Engineer: The target is a Streptococcus type II toxin-antitoxin system RelE/ParE family toxin: MDRYKVELAPEVFEQIQSIKNYITVVLQSLVNADRTVERIFDDLERLELFPERGFDADEKVGVQLSKHVKSRGISISKGSYLAFYTIKEDEKLVYVTHLVSSKSDYASLFKL

The starting nanobody, numbered sequentially along its chain, is: EVQLVESGGGLVQAGGSLRLSCVASGITISRHWMAWYRQPPGNERDWVATIVLSFVYYADSVKGRFTVSRDNAKNTLYLQMNSLEPEDTATYYCWDDNVGIWGQGTLVTVSS

The two are predicted to dock like this:
Amino acid sequence: MDRYKVELAPEVFEQIQSIKNYITVVLQSLVNADRTVERIFDDLERLELFPERGFDADEKVGVQLSKHVKSRGISISKGSYLAFYTIKEDEKLVYVTHLVSSKSDYASLFKL
Amino acid sequence: EVQLVESGGGLVQAGGSLRLSCVASGITISRHWMAWYRQPPGNERDWVATIVLSFVYYADSVKGRFTVSRDNAKNTLYLQMNSLEPEDTATYYCWDDNVGIWGQGTLVTVSS
């Protein structure tokens, strides 16, 4: 069974930390912050298998998210977020490039 | 009692290697957001590396020279430090982000 190595861009780590800080500080719930962060990482780790199942992220956003390659996407953490990623098949590498709130106007952040 | 205990620090010549350990007790760290930090003499504590599940992320200053790993059977986090430079001289701390605790630190001195 082929497994892909999943790597995260630095800004994805920063976004997850920001999510954790928001839930901990603003919503005042360390327990929910821990649960959400664990769920996010668990869902990202599942990209090790069948990463080609993701939707066309470039089409959904309306711009090419990554230089020279098409991006795919999945919904994670019970639909709260979208993760956008690329696949390097020759290296069996999934590279997660973006994590955005599914309820935000994320398309406008990437246009221009 | 919940505790992180670092060990493995010492005096090493530039170009040398050390492996630091962080043994956790009172908690299981296998799925935790763990990090290494370092505090150079007279300076603030700087982030070195993060590990959560299979994901690892490094500060630019240590990338390619340091490797983080975790042995879940021993409930231990490791920092393998290669090609050490005098600028790596610091007290190294283990951090568990899920619990919000630090270890006591272990001193690494790199002589030229």

Analyst: Every structure and binding outcome here is computed, and none is measured.

Engineer: With tyrosine in place of Trp33 in the binder's CDR1, would binding suffer?

Analyst: Yes, predicted binding suffers badly. Tryptophan rests against the target's Ile16, Gln17, Val37 and Phe41. Tyrosine hydrogen-bonds to Gln17 but loses Ile16, and binder Tyr57 leaves target Pro10. The smaller ring probably covers this helical surface less well.

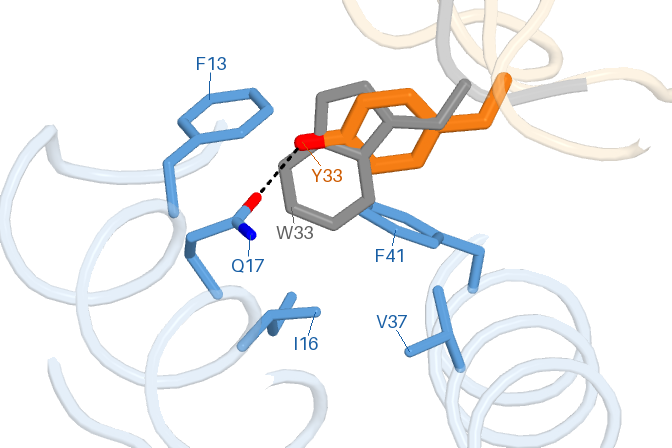
Tyrosine in place of Trp33, old side chain gray and new orange, with target Phe13, Ile16, Gln17, Val37 and Phe41 in blue. Throughout, dashed lines are the polar contacts of just the one model drawn; only those that persist from model to model count as bonds in the text.

Engineer: Tell me whether lysine in place of Val52 and tyrosine in place of Phe55, both in CDR2, affect binding.

Analyst: They seem to: modelled binding weakens. Lysine gains a salt bridge to target Glu38, but the ring at 55 loses target Val6, Leu44 and Glu45. That lost packing may outweigh the new charge pair.

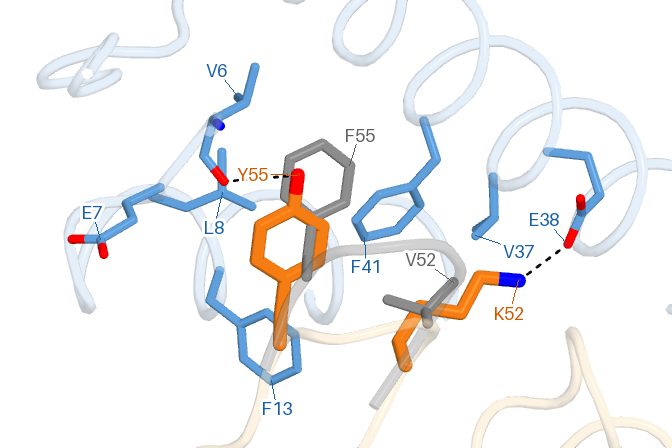
Lysine in place of Val52 and tyrosine in place of Phe55, with target Val6, Phe13, Glu38 and Phe41.

Engineer: So if I put isoleucine in place of Val52 and arginine in place of Leu53, does binding go down?

Analyst: No, it is predicted to go up, and this variant becomes the current lead. Isoleucine keeps valine's contact with target Phe41. Where leucine only packed, arginine forms salt bridges with the target's Glu38, Asp42 and Glu45. Matching that acidic patch plausibly repays binder Ser54's lost hydrogen bonds to Glu45, though either edit could contribute.

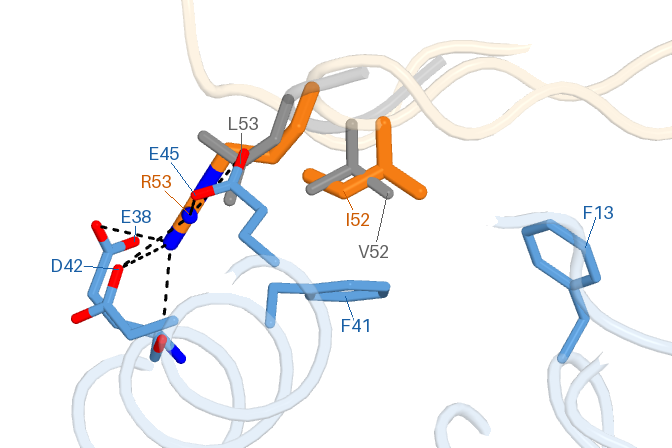
Isoleucine in place of Val52 and arginine in place of Leu53, with target Glu38, Phe41, Asp42 and Glu45.

Engineer: Would glutamine in place of Asp97, in CDR3, count as affinity-maturing?

Analyst: No, computed affinity stays about flat, so the edit is not kept. Aspartate's salt bridge and backbone hydrogen bond to target Lys20 give way to a faint contact with target Gln17, suggesting that bridge is dispensable.

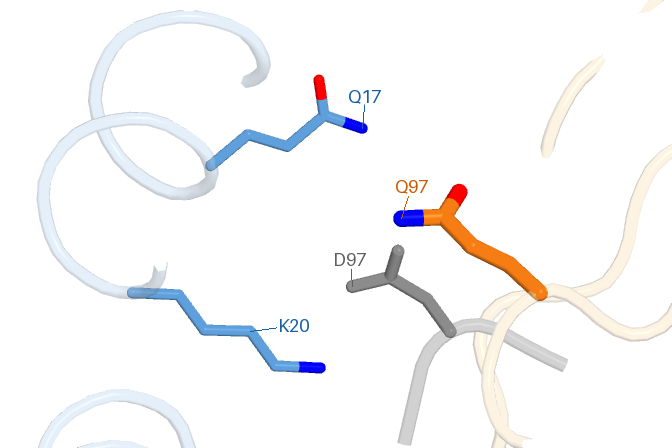
Glutamine in place of Asp97, with target Gln17 and Lys20.

Engineer: Is a variant with valine in place of Ile52, glycine in place of Arg53 and tyrosine in place of Phe55 expected to keep, gain or lose binding?

Analyst: It is expected to lose heavily, and has no reliable bound arrangement. Glycine cannot supply arginine's salt bridges, but the blame can't be divided among the edits.

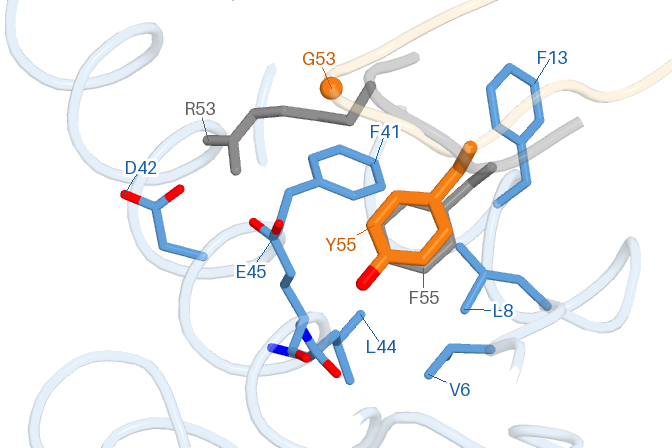
Glycine in place of Arg53 and tyrosine in place of Phe55, with target Phe13, Phe41, Asp42 and Glu45.

Engineer: Any binding penalty from valine in place of Arg31, in CDR1, and lysine in place of Arg53?

Analyst: Yes, a predicted penalty. Valine gives up Arg31's salt bridges to target Glu38 and Asp42. Lysine still pairs with both, but no longer bridges to target Glu45. The acidic patch seems less well matched.

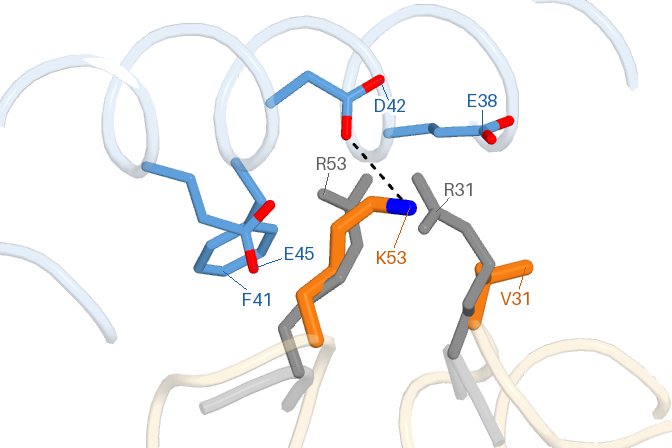
Valine in place of Arg31 and lysine in place of Arg53, with target Glu38, Phe41, Asp42 and Glu45.

Engineer: With glutamate in place of Arg53, threonine in place of Ser54 and asparagine in place of Tyr57, all in CDR2, would binding suffer?

Analyst: Yes, severely in the prediction, which cannot place the binder with confidence. Glutamate would face the acids that arginine pairs with, so repulsion is a plausible contributor.

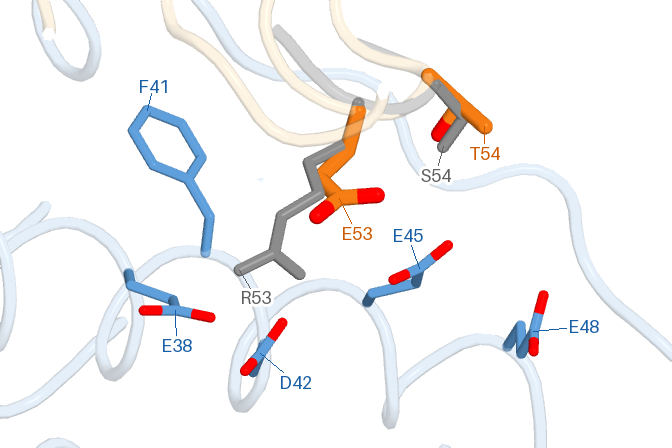
Glutamate in place of Arg53 and threonine in place of Ser54, with target Glu38, Asp42, Glu45 and Glu48.

Engineer: Tell me whether tyrosine in place of Phe55 affects binding on its own.

Analyst: It seems to: predicted binding weakens. Phenylalanine nestles among the target's Val6, Leu8, Phe13, Phe41, Leu44 and Glu45, and tyrosine keeps all but Leu44. This largely hydrophobic pocket probably accommodates a hydroxyl poorly.

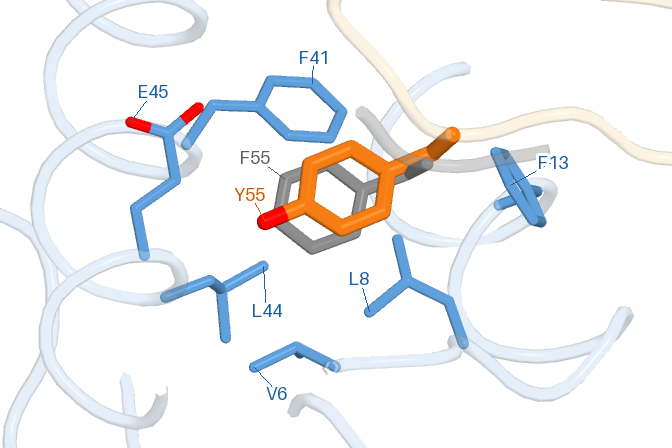
Tyrosine in place of Phe55, with target Val6, Leu8, Phe13, Phe41 and Leu44.

Engineer: If I introduce phenylalanine in place of Ile52 and tyrosine in place of Asn98, in CDR3, does binding go down?

Analyst: Yes, modelled binding drops sharply, leaving no trustworthy complex. Isoleucine sits against target Phe41, while asparagine only grazes target Lys20 and Asp34. Either new ring might crowd the interface.

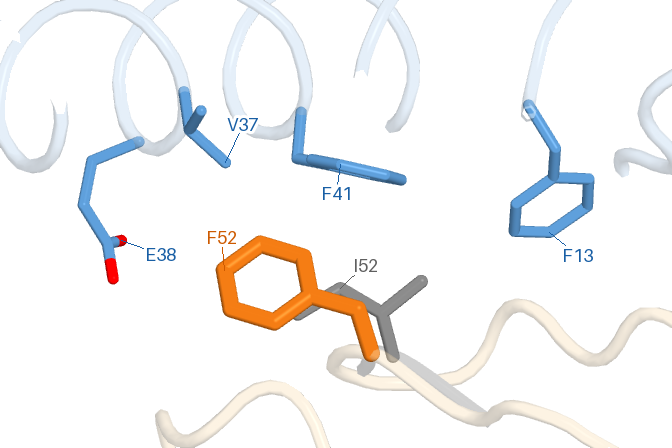
Phenylalanine in place of Ile52, with target Phe13, Val37, Glu38 and Phe41.

Engineer: Would threonine in place of Arg53, tyrosine in place of Val56 and glutamine in place of Asp97 mature affinity?

Analyst: No, they erode predicted affinity. Threonine trades arginine's salt bridges for a hydrogen bond to target Glu45. Position 56 stays peripheral, and 97 switches from target Lys20 to Gln17. Since that glutamine alone is about neutral, suspicion falls mainly on losing arginine.

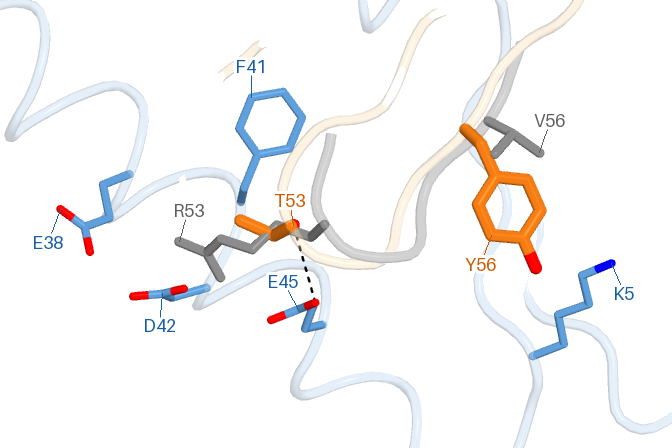
Threonine in place of Arg53 and tyrosine in place of Val56, with target Lys5, Glu38, Asp42 and Glu45.

Engineer: Should histidine in place of Arg53 with asparagine in place of Phe55 keep, gain or lose binding?

Analyst: A large loss is expected, and the binder's placement becomes uncertain. Histidine is mostly uncharged and asparagine is small and polar, so both the acidic patch and the pocket probably go unsatisfied.

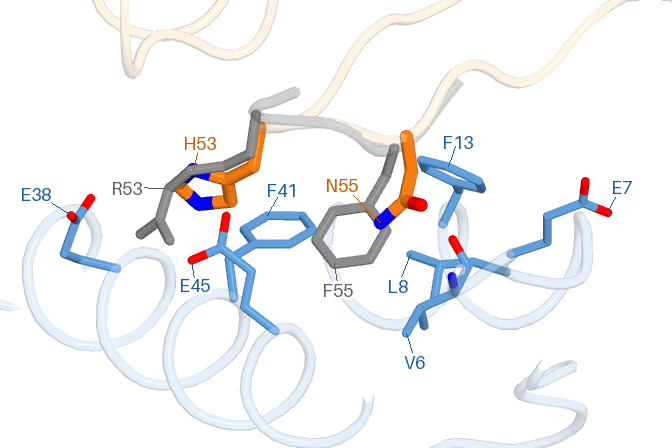
Histidine in place of Arg53 and asparagine in place of Phe55, overlaid on the earlier design's pose, with target Phe13, Glu38, Phe41 and Glu45.

Engineer: Any penalty from leucine in place of Ile52?

Analyst: Yes, a large predicted one. Both isomers lie against target Phe41, so the contacts don't explain it. Branching near the backbone, which isoleucine and valine share, may matter.

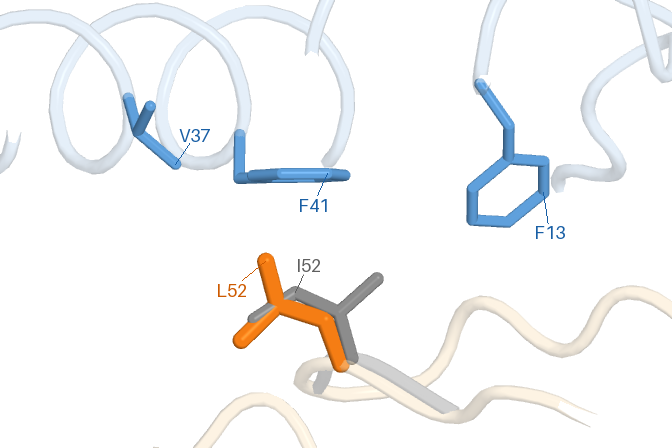
Leucine in place of Ile52, with target Phe13, Val37 and Phe41.

Engineer: With serine in place of Asn98, would binding suffer?

Analyst: Yes, computed binding suffers. Asparagine's light contacts with target Lys20 and Asp34 vanish. Binder Asp97 also loses its salt bridge, and binder Arg53 its hydrogen bond to target Glu38's backbone, so asparagine may help position the loops.

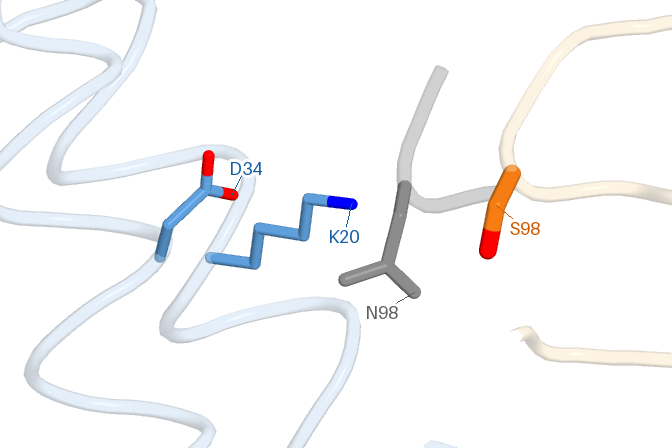
Serine in place of Asn98, with target Lys20 and Asp34.

Engineer: Tell me whether aspartate in place of Tyr57 affects binding.

Analyst: It seems to: predicted binding improves, and Asp57 joins the current lead. Old and new side chains both touch target Pro10 and Phe13, so the contacts leave the gain unexplained.

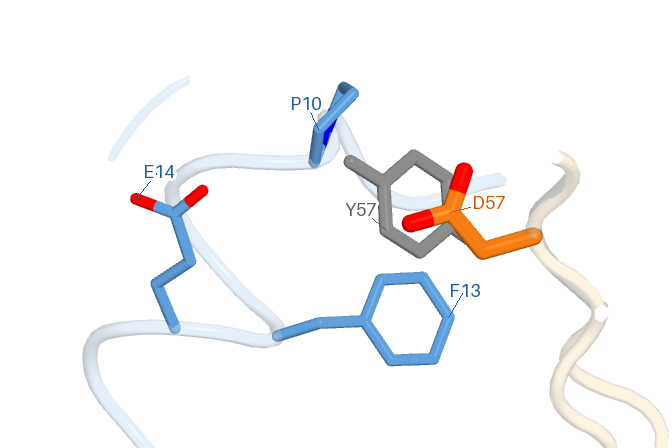
Aspartate in place of Tyr57, with target Pro10, Phe13 and Glu14.

Engineer: So with threonine in place of Arg31, lysine in place of Phe55 and glutamine in place of Asn98, does binding go down?

Analyst: Yes, it is predicted to drop steeply, and no dependable binding mode emerges. Threonine cannot replace Arg31's salt bridges, and lysine would bring charge into the hydrophobic pocket. Both could contribute.

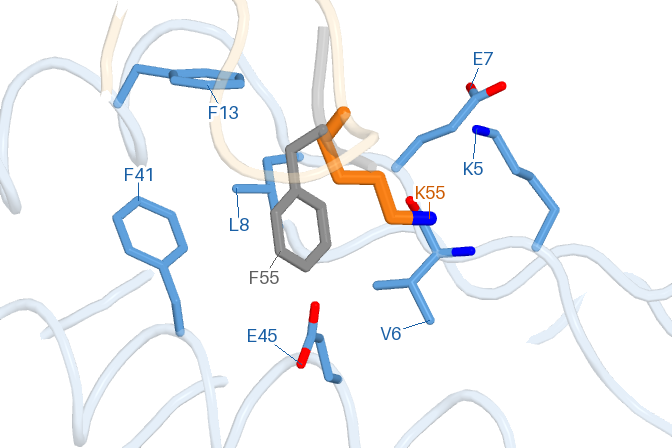
Lysine in place of Phe55, overlaid on the earlier design's pose, with target Val6, Leu8, Phe13 and Phe41.

Engineer: Would tyrosine in place of Trp33, methionine in place of Ile52 and glutamate in place of Asp97 be affinity-maturing?

Analyst: No, they greatly erode modelled affinity. Tyrosine gains target Val37 and a hydrogen bond to Glu38, but loses target Phe13, Ile16 and Gln17. Methionine keeps isoleucine's partners, while glutamate lets go of target Gln17 and Lys20. Tyrosine alone is already costly here, so it probably shares the blame.

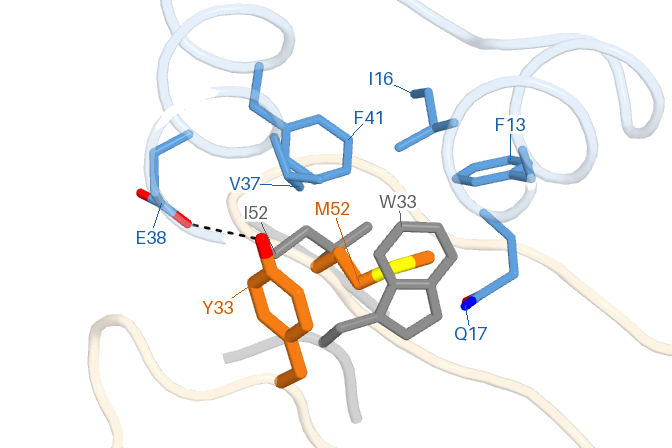
Tyrosine in place of Trp33 and methionine in place of Ile52, with target Phe13, Ile16, Gln17, Glu38 and Phe41.

Engineer: Should tyrosine in place of Ser54, with asparagine in place of Asp97 and leucine in place of Gly100 in CDR3, keep, gain or lose binding?

Analyst: It is expected to gain, and all three edits enter the current lead. Serine hardly reaches the target, whereas tyrosine lies along target Glu45 and Glu48 and hydrogen-bonds to the latter. Asparagine loses the salt bridge but keeps the hydrogen bonds to target Gln17 and Lys20, and leucine newly brushes Lys20. Binder Phe55 loses target Leu44. Tyrosine's added surface may explain the gain, but no variant isolates it.

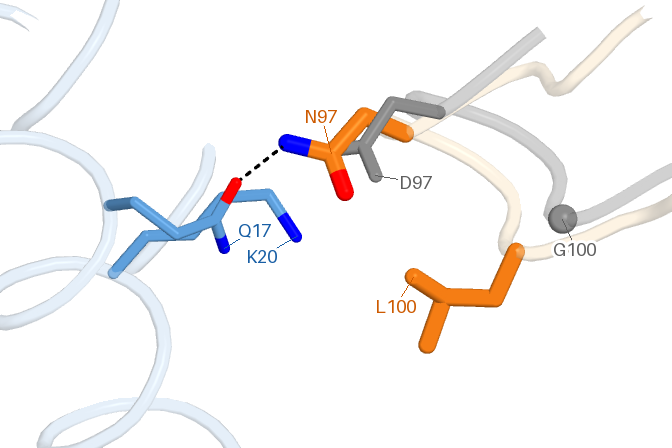
Asparagine in place of Asp97 and leucine in place of Gly100, with target Gln17 and Lys20.

Engineer: Any penalty from valine in place of Ile52, leucine in place of Arg53 and serine in place of Phe55?

Analyst: Yes, a heavy predicted penalty, with no convincing fit to the target. The first two edits undo an earlier gain, and serine is probably too small and polar to fill phenylalanine's pocket.

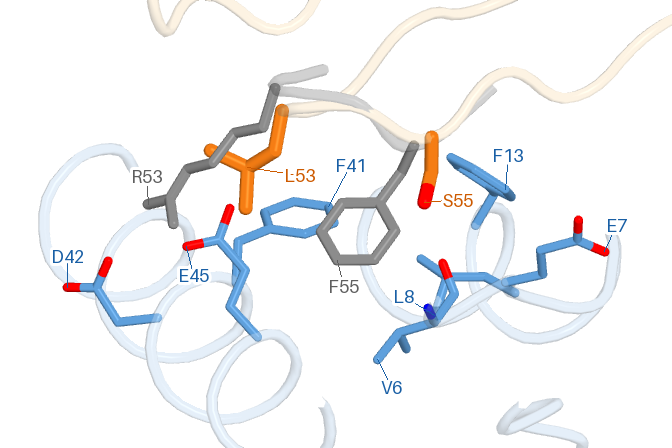
Leucine in place of Arg53 and serine in place of Phe55, overlaid on the earlier design's pose, with target Leu8, Phe13, Phe41 and Asp42.

Engineer: With only glycine in place of Arg53, would binding suffer?

Analyst: Yes, predicted binding suffers. Arginine's salt bridges to the target's Glu38, Asp42 and Glu45 disappear, along with its packing against Phe41. Binder Tyr54 gains a hydrogen bond to target Val6's backbone and binder Phe55 regains target Leu44, apparently without making up the difference.

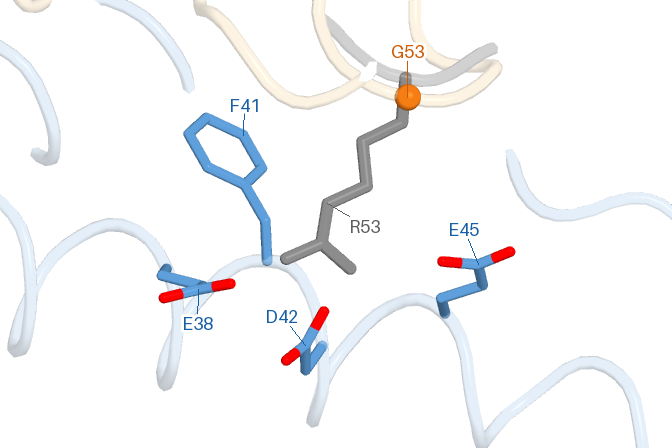
Glycine in place of Arg53, with target Glu38, Phe41, Asp42 and Glu45.

Engineer: Which design is best overall?

Analyst: The current lead, carrying Ile52, Arg53, Tyr54, Asp57, Asn97 and Leu100, is predicted to bind far better than the start, with a confidently modelled interface. Its sequence is: EVQLVESGGGLVQAGGSLRLSCVASGITISRHWMAWYRQPPGNERDWVATIIRYFVDYADSVKGRFTVSRDNAKNTLYLQMNSLEPEDTATYYCWDNNVLIWGQGTLVTVSS

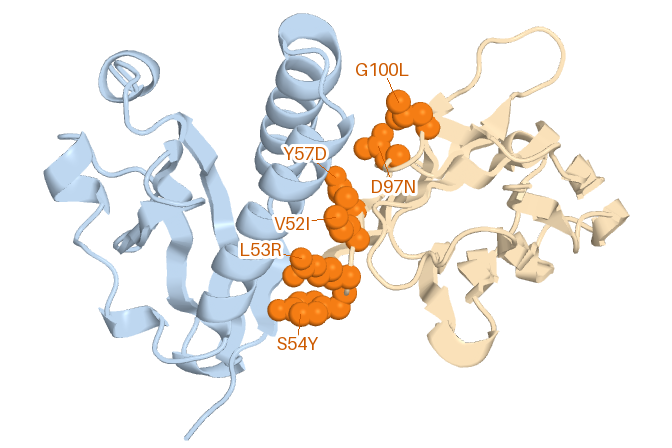
The whole final complex, target pale blue and binder pale orange, with side chains that differ from the start as orange spheres.

Engineer: What does this target want from a binder?

Analyst: The predictions favor a hydrophobic core around target Phe41, made of binder Trp33 across the helices, Phe55 in the pocket and a compact, beta-branched residue such as isoleucine at 52. Beside it, they favor arginines at binder positions 31 and 53, facing the patch formed by the target's Glu38, Asp42 and Glu45.

At the binder's edges, they favor aspartate at 57, asparagine retained at 98, and Tyr54, Asn97 and Leu100 as a set. Position 97 can hydrogen-bond to target Gln17 and Lys20 without needing a charge.

They argue against stripping or reversing the positive charge at 53 and against polar or charged residues at 55. In the core, even conservative edits are predicted to cost binding, including tyrosine at 33 or 55 and leucine at 52.